Substitutions in a nanobody against an ArsR family regulator

The target, an ArsR family DNA-binding transcriptional regulator from Sphingomonas guangdongensis: MVKAAFLSLDRRPTCRYRGTMEVSRAARLFAALGQETRLAAVRALAAADADGLASGRLAALLKVPANTLSAHLGILVGAGLVSSERRGTSIVYRAVPDVRALVSEALFGE

The starting binder, a nanobody: EVQLVESGGGLVQAGGSLRLSCVASGIAVSDEDMAWYRQPPGNERDWVATIFDDMTTYADSVKGRFTVSRDNAKNTLYLQMNSLEPEDTATYYCWDLDRDIWGQGTLVTVSS

Here is the predicted structure of the unmutated complex.
Amino acid sequence: MVKAAFLSLDRRPTCRYRGTMEVSRAARLFAALGQETRLAAVRALAAADADGLASGRLAALLKVPANTLSAHLGILVGAGLVSSERRGTSIVYRAVPDVRALVSEALFGE
Amino acid sequence: EVQLVESGGGLVQAGGSLRLSCVASGIAVSDEDMAWYRQPPGNERDWVATIFDDMTTYADSVKGRFTVSRDNAKNTLYLQMNSLEPEDTATYYCWDLDRDIWGQGTLVTVSS
């Protein structure tokens, strides 16, 4: 009895219960995605390989001014949809791992 | 119609503090995604900070030293700049992201 409950306790998806996203965080995530440039940026970064994209290359891909894209990327980083990393003299952006799962959790509450 | 007017710039010694204001008309700052940019002499405009909804994000070079806030009653966006360095010398602009409207800028000079 106790052993079976104990064994299932340490490997059960109780971690998924803790992963339930608060409504306020979900609302901020969708607000961040609710703008054409930001949505396009997340789509492009999610499609990019593991190396990500520098802001200048992303701006060219999206056909937006490079100097203004940084503010949009800041919103996406702050919302947890995109990460940034310094590589030499450049800053590279990537969609967060499991961005699909993150958006699904935000929408459905998991 | 929609206008953004920055103020509060000036000369300050390294290590000092300064608060910039961006007064909006024709819009409510509480409803807008806003950013601060700066243009160092002879360089392009660089992103400084963004406020959207109740969240703020910052460029790495200013994290921990600069804070964005807004006062909805005064329809004003603020940039509090602490621990200023000579490299912070620039013209500072506020920007409404979705409307693509810029202020005229305010000059900050940080002397060593």

The site is mostly helical, spanning target residues Ser24 to Arg38 and Asn67 to Gly78. The nanobody meets it with its three CDR loops and the framework residues Tyr37, Trp47 and Trp102. Numbering runs sequentially along each chain rather than by an antibody scheme, and every substitution is in the binder. All structures and binding effects here come from computer models, and none is measured.

1. Problem: How would threonine 50 to aspartate change the interaction with the target? Solution: It is predicted to weaken it. Thr50, in CDR2, rests against the target's Ile75, while the variant has no reliable placement. A carboxylate probably pays too much to shed its water beside this hydrocarbon side chain.

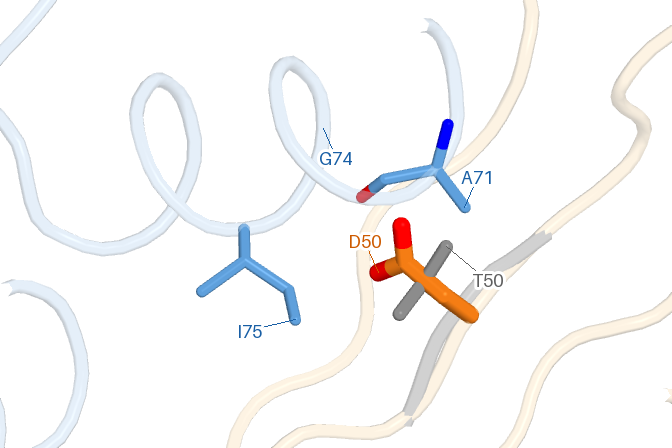
Threonine 50 to aspartate, overlaid on the earlier pose, with the old side chain gray, the new one orange and target Ala71, Gly74 and Ile75 blue. Dashes in these pictures mark polar contacts in a single prediction; a bond that most other predictions lack is treated as absent in the text.

2. Problem: State whether phenylalanine 52 to leucine is favourable or unfavourable for binding. Solution: Unfavourable, by prediction. The CDR2 ring lies against the target's Ala32 and Ile75, and with leucine the binding geometry becomes uncertain. Leucine is also hydrophobic, so the ring's size and flat shape may be what matter.

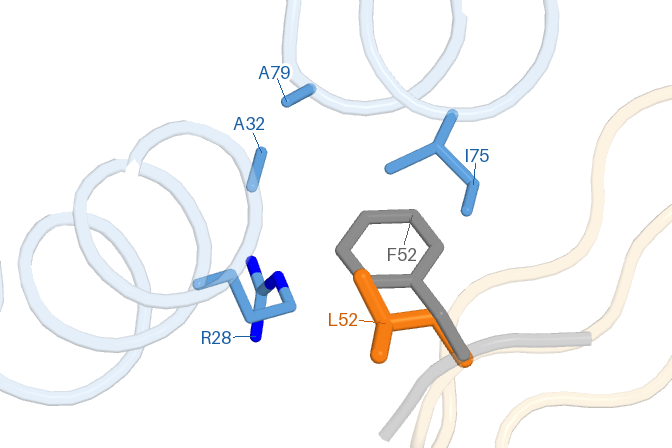
Phenylalanine 52 to leucine, with target Arg28, Ala32, Ile75 and Ala79.

3. Problem: Does threonine 50 to histidine help or hurt? Solution: It is expected to hurt. Threonine's contact with target Ile75 gives way to an unsettled complex. A rigid imidazole ring may fit poorly in the space threonine occupies.

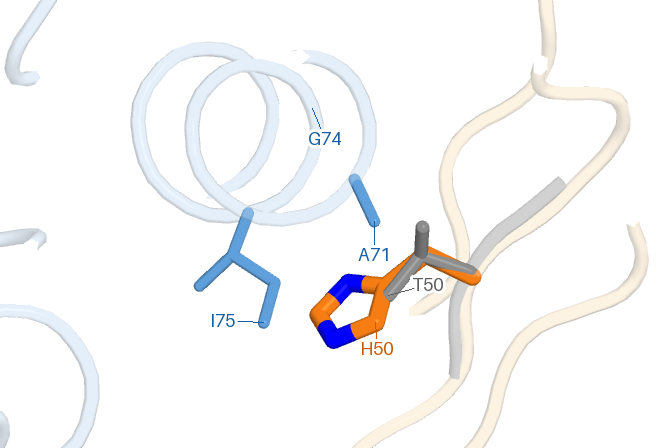
Threonine 50 to histidine, overlaid on the earlier pose, with target Ala71, Gly74 and Ile75.

4. Problem: Relative to the best design so far, do phenylalanine 52 to arginine, aspartate 53 to glycine, leucine 97 to isoleucine and aspartate 98 to asparagine make a tighter or looser binder? Solution: Looser, as modelled, with no dependable pose. Both aspartates only graze the target, but Phe52 covers its Ala32 and Ile75, and CDR3's Leu97 meets its Ala71 and His72. Disturbing that packing is a plausible cause, though no substitution is isolated.

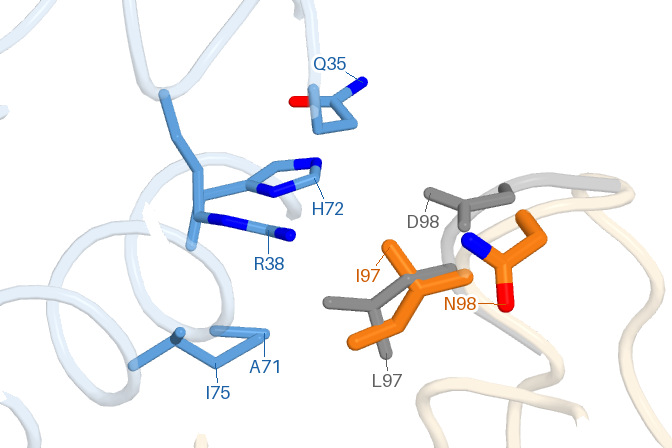
Leucine 97 to isoleucine and aspartate 98 to asparagine, overlaid on the earlier pose, with target Gln35, Arg38, Ala71, His72 and Ile75.

5. Problem: Sort the variant with alanine 28 to threonine, phenylalanine 52 to isoleucine, aspartate 98 to asparagine and arginine 99 to glutamate as stronger, weaker or unchanged. Solution: A weaker binder is predicted, and its position is unresolved. Binder Ala28 and Arg99 have no lasting target contact, and Asp98 has little. Losing the Phe52 ring is the natural suspect, but the others may contribute.

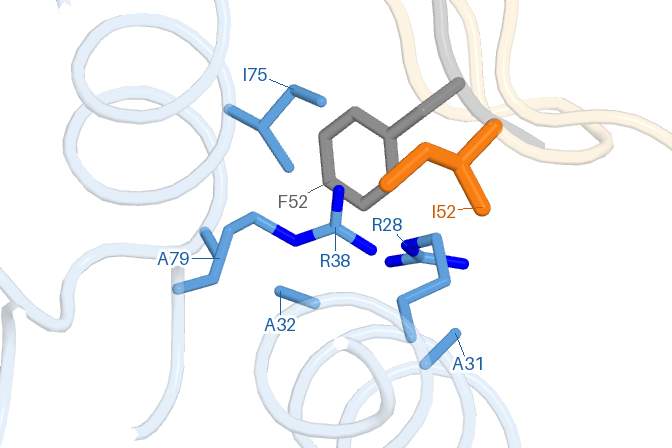
Phenylalanine 52 to isoleucine, with target Arg28, Ala31, Ala32, Arg38, Ile75 and Ala79.

6. Problem: Is aspartate 53 to asparagine predicted to strengthen or weaken binding? Solution: Neither; predicted binding stays about the same. This CDR2 residue brushes target Arg28 before and Ala31 after, suggesting a peripheral position whose charge matters little. Binder Asp33 also loses its salt bridge to target Arg38, without evident cost. The substitution is not kept.

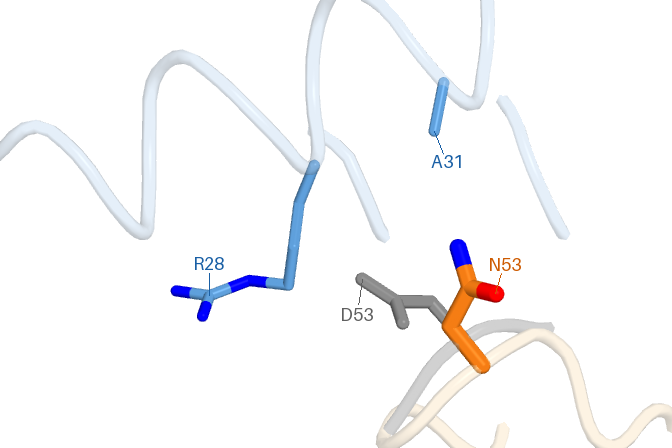
Aspartate 53 to asparagine, with target Arg28 and Ala31.

7. Problem: How would aspartate 33 to leucine, alanine 35 to proline, phenylalanine 52 to leucine and leucine 97 to isoleucine change the interaction? Solution: They are predicted to weaken it, leaving no clear binding mode. Leucine cannot replace CDR1's salt bridge to target Arg38, and proline may strain the backbone near target Ala71. Leu52 already fares worse alone, so the others' share is unknown.

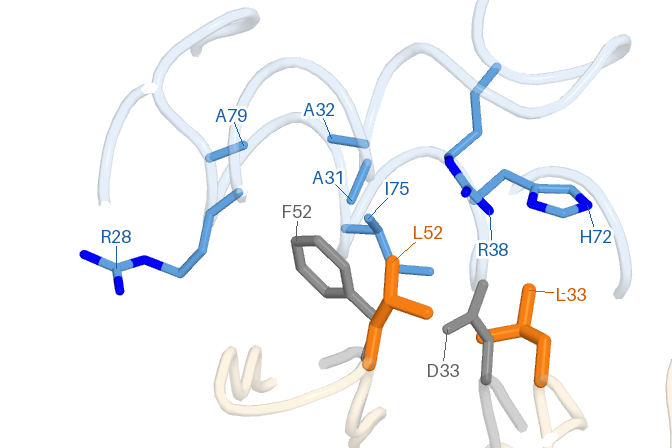
Phenylalanine 52 to leucine and aspartate 33 to leucine, with target residues including Ala32, Arg38 and Ile75.

8. Problem: State whether alanine 35 to valine, methionine 55 to phenylalanine, leucine 97 to phenylalanine and aspartate 98 to glutamate are together favourable or unfavourable. Solution: Unfavourable in the model, which cannot place the variant firmly. Every side chain grows, including those at 35 and 97, both beside target Ala71. Crowding is possible, but cannot be pinned on one substitution.

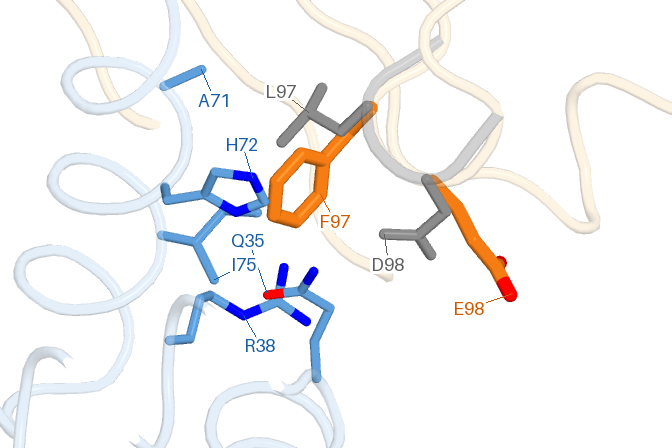
Leucine 97 to phenylalanine and aspartate 98 to glutamate, overlaid on the earlier pose, with target Gln35, Arg38, Ala71, His72 and Ile75.

9. Problem: Does methionine 55 to aspartate help or hurt? Solution: It is predicted to hurt. Met55, in CDR2, stretches across the target's Arg28, Gly78 and Ala79, whereas the variant finds no definite fit. Despite the nearby positive charge, a short carboxylate seems a poor replacement for broad nonpolar contact.

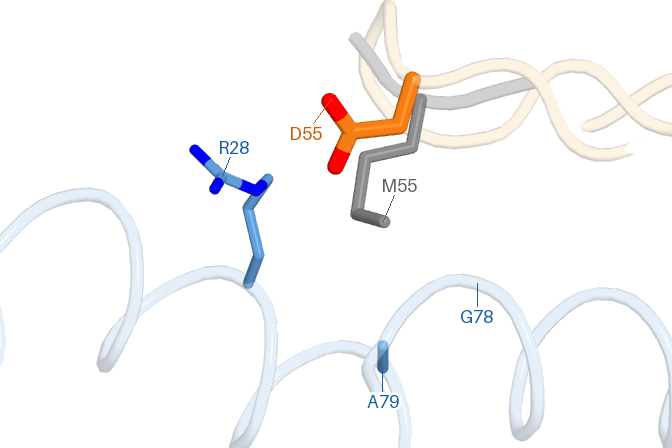
Methionine 55 to aspartate, with target Arg28, Gly78 and Ala79.

10. Problem: Do threonine 50 to glutamine, aspartate 53 to asparagine, tryptophan 95 to tyrosine and leucine 97 to phenylalanine give a tighter or looser binder? Solution: Looser, by prediction, with an ill-defined pose. Asn53 is neutral alone, which points toward the others. They reshape the surface facing target Thr68, Ala71, His72 and Ile75, though their effects cannot be separated.

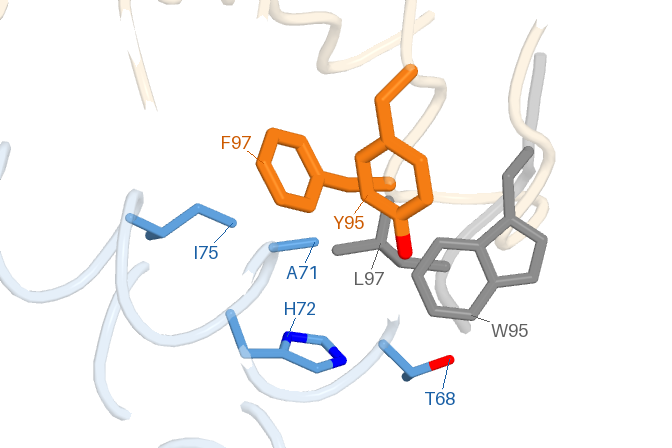
Leucine 97 to phenylalanine and tryptophan 95 to tyrosine, with target Thr68, Ala71, His72 and Ile75.

11. Problem: Sort methionine 55 to threonine as stronger, weaker or unchanged. Solution: Weaker binding is computed, and the arrangement is again uncertain. Threonine is uncharged but probably too short to span target Arg28, Gly78 and Ala79 as methionine does. With the aspartate result, this suggests that reach matters here.

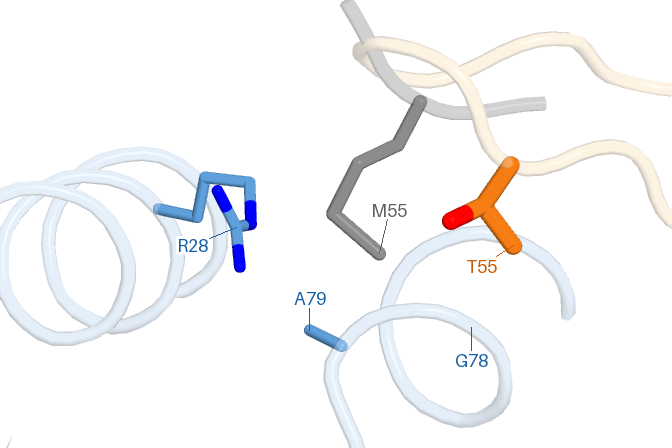
Methionine 55 to threonine, with target Arg28, Gly78 and Ala79.

12. Problem: Is threonine 57 to aspartate predicted to strengthen or weaken binding? Solution: Predicted to weaken it. Thr57, in CDR2, sits against target Gly74 and hydrogen-bonds to its backbone; the variant has no trustworthy pose. Aspartate cannot normally donate a side-chain hydrogen bond, and its charge may be unwelcome so near the helix.

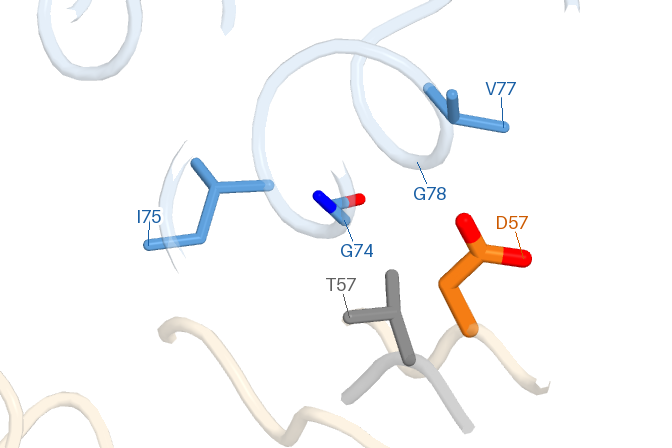
Threonine 57 to aspartate, with target Gly74, Ile75, Val77 and Gly78.

13. Problem: How would threonine 50 to asparagine change the interaction? Solution: It is predicted to strengthen it greatly. Where threonine leans on target Ile75, asparagine nestles against Ala71 and hydrogen-bonds to its backbone. The amide is neutral, unlike aspartate, and more compact than histidine, which may explain the difference. The gain comes despite losing binder Asp33's salt bridge to target Arg38. This becomes the best design so far.

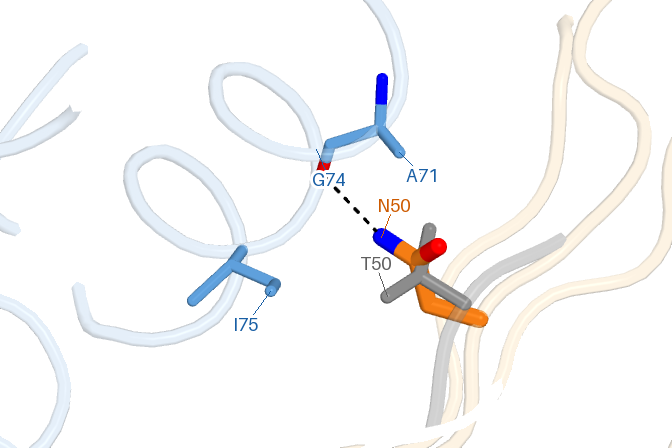
Threonine 50 to asparagine, with target Ala71, Gly74 and Ile75.

14. Problem: State whether leucine 97 to methionine is favourable or unfavourable. Solution: Favourable, by prediction. In the Asn50 design, Leu97 only skims the target's Arg38, Ala71, His72 and Ile75. Methionine settles against Ala71, His72 and Ile75, probably because its flexible, unbranched chain follows the surface better. Binder Asp54 also gains a salt bridge to target Arg28. Met97 is carried forward with Asn50.

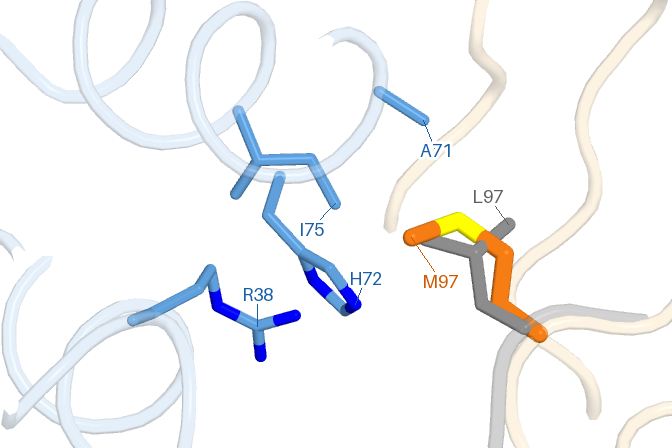
Leucine 97 to methionine, with target Arg38, Ala71, His72 and Ile75.

15. Problem: Do phenylalanine 52 to valine, aspartate 54 to phenylalanine, methionine 55 to phenylalanine and threonine 57 to valine help or hurt? Solution: They are predicted to hurt badly. Phe52 here reaches target Arg28, Ala31, Ala32 and Ile75, but valine retains only Ile75. Phe54 trades the Arg28 salt bridge for packing against Arg28 and Ala31. Phe55 adds contact with target Ala79, and Val57 stays on Gly74. Elsewhere, binder Asp33 regains target Arg38, and binder Tyr37 hydrogen-bonds to the target's Thr68 backbone. The lost ring and charge pair may outweigh these gains, though neither is isolated. The variant is dropped.

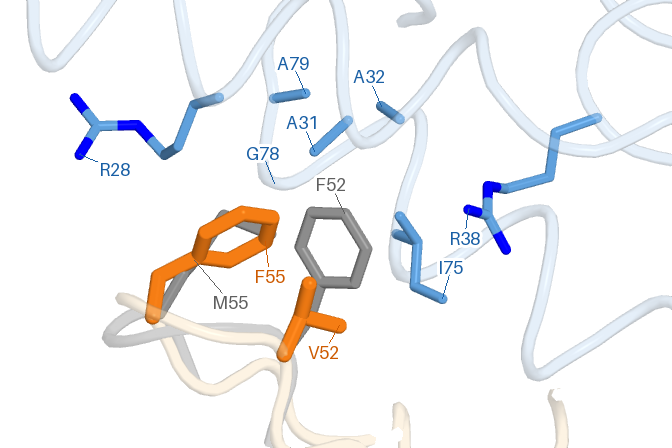
Methionine 55 to phenylalanine and phenylalanine 52 to valine, with target residues including Arg28, Ala32, Ile75 and Ala79.

16. Problem: Relative to the best design so far, do aspartate 33 to glutamate, asparagine 50 to isoleucine, methionine 55 to tyrosine and tryptophan 95 to phenylalanine make a tighter or looser binder? Solution: Tighter, as modelled. The longer Glu33 forms a salt bridge with target Arg38, where Asp33 has no stable contact. Ile50 gives up the backbone hydrogen bond but still lies against target Ala71 and Ile75. Tyr55 leaves target Ile75 and Gly78 for Ala31, keeping Arg28 and hydrogen-bonding to its backbone. Phe95 has less contact with target Thr68 than tryptophan does. Binder Trp47 and Thr56 gain hydrogen bonds to target Ser70 and Arg28 respectively, and Thr57 shifts from target Gly74 to Ile75. Binder Phe52 loses target Ala32, and Asp54 loses its salt bridge. The new polar contacts may explain the gain, but credit belongs to the set, which is kept whole.

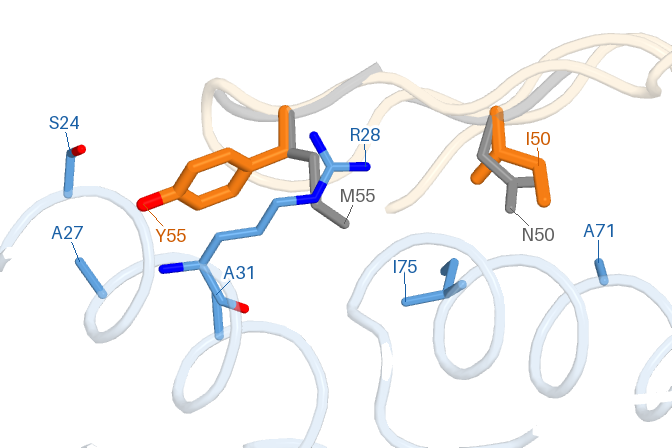
Methionine 55 to tyrosine and asparagine 50 to isoleucine, with the old binder overlaid on the new pose and target residues including Arg28, Ala31, Ala71 and Ile75.

The best design overall carries Glu33, Ile50, Tyr55, Phe95 and Met97, and is predicted to bind far better than the start, with a well-defined interface: EVQLVESGGGLVQAGGSLRLSCVASGIAVSDEEMAWYRQPPGNERDWVAIIFDDYTTYADSVKGRFTVSRDNAKNTLYLQMNSLEPEDTATYYCFDMDRDIWGQGTLVTVSS

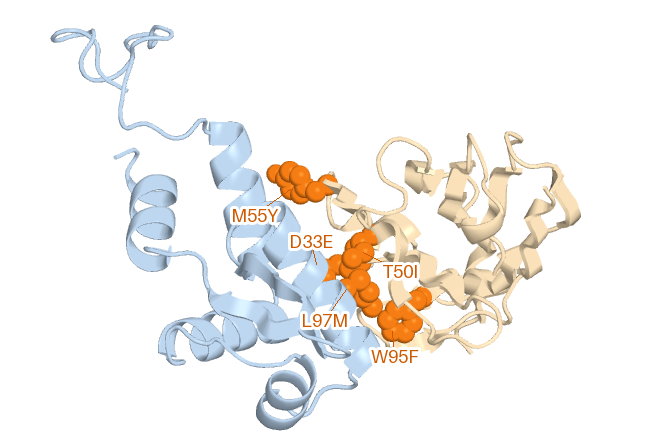
The final complex, with the target pale blue, the binder pale orange and side chains that differ from the start as orange spheres.

What does this target want from a binder? The predictions favor close, uncharged cover of its Ala71 and Ile75. On the binder, that means a compact neutral residue at 50 (asparagine, or isoleucine in the final combination), phenylalanine at 52, threonine at 57 and flexible methionine at 97. They favor a long side chain at 55 beside target Arg28, either methionine or, in the final combination, a hydrogen-bonding tyrosine.

Polar contacts surround this core. Framework Tyr37 and Trp47 hydrogen-bond to the target backbone at Asn67 and Ser70, binder Thr56 bonds to target Arg28, and binder Asp100 to target Thr68. Binder Glu33 pairs with target Arg38, though predicted binding can improve without that bridge. The predictions argue against aspartate at 50, 55 or 57, histidine at 50, shortening 55 and removing the ring at 52.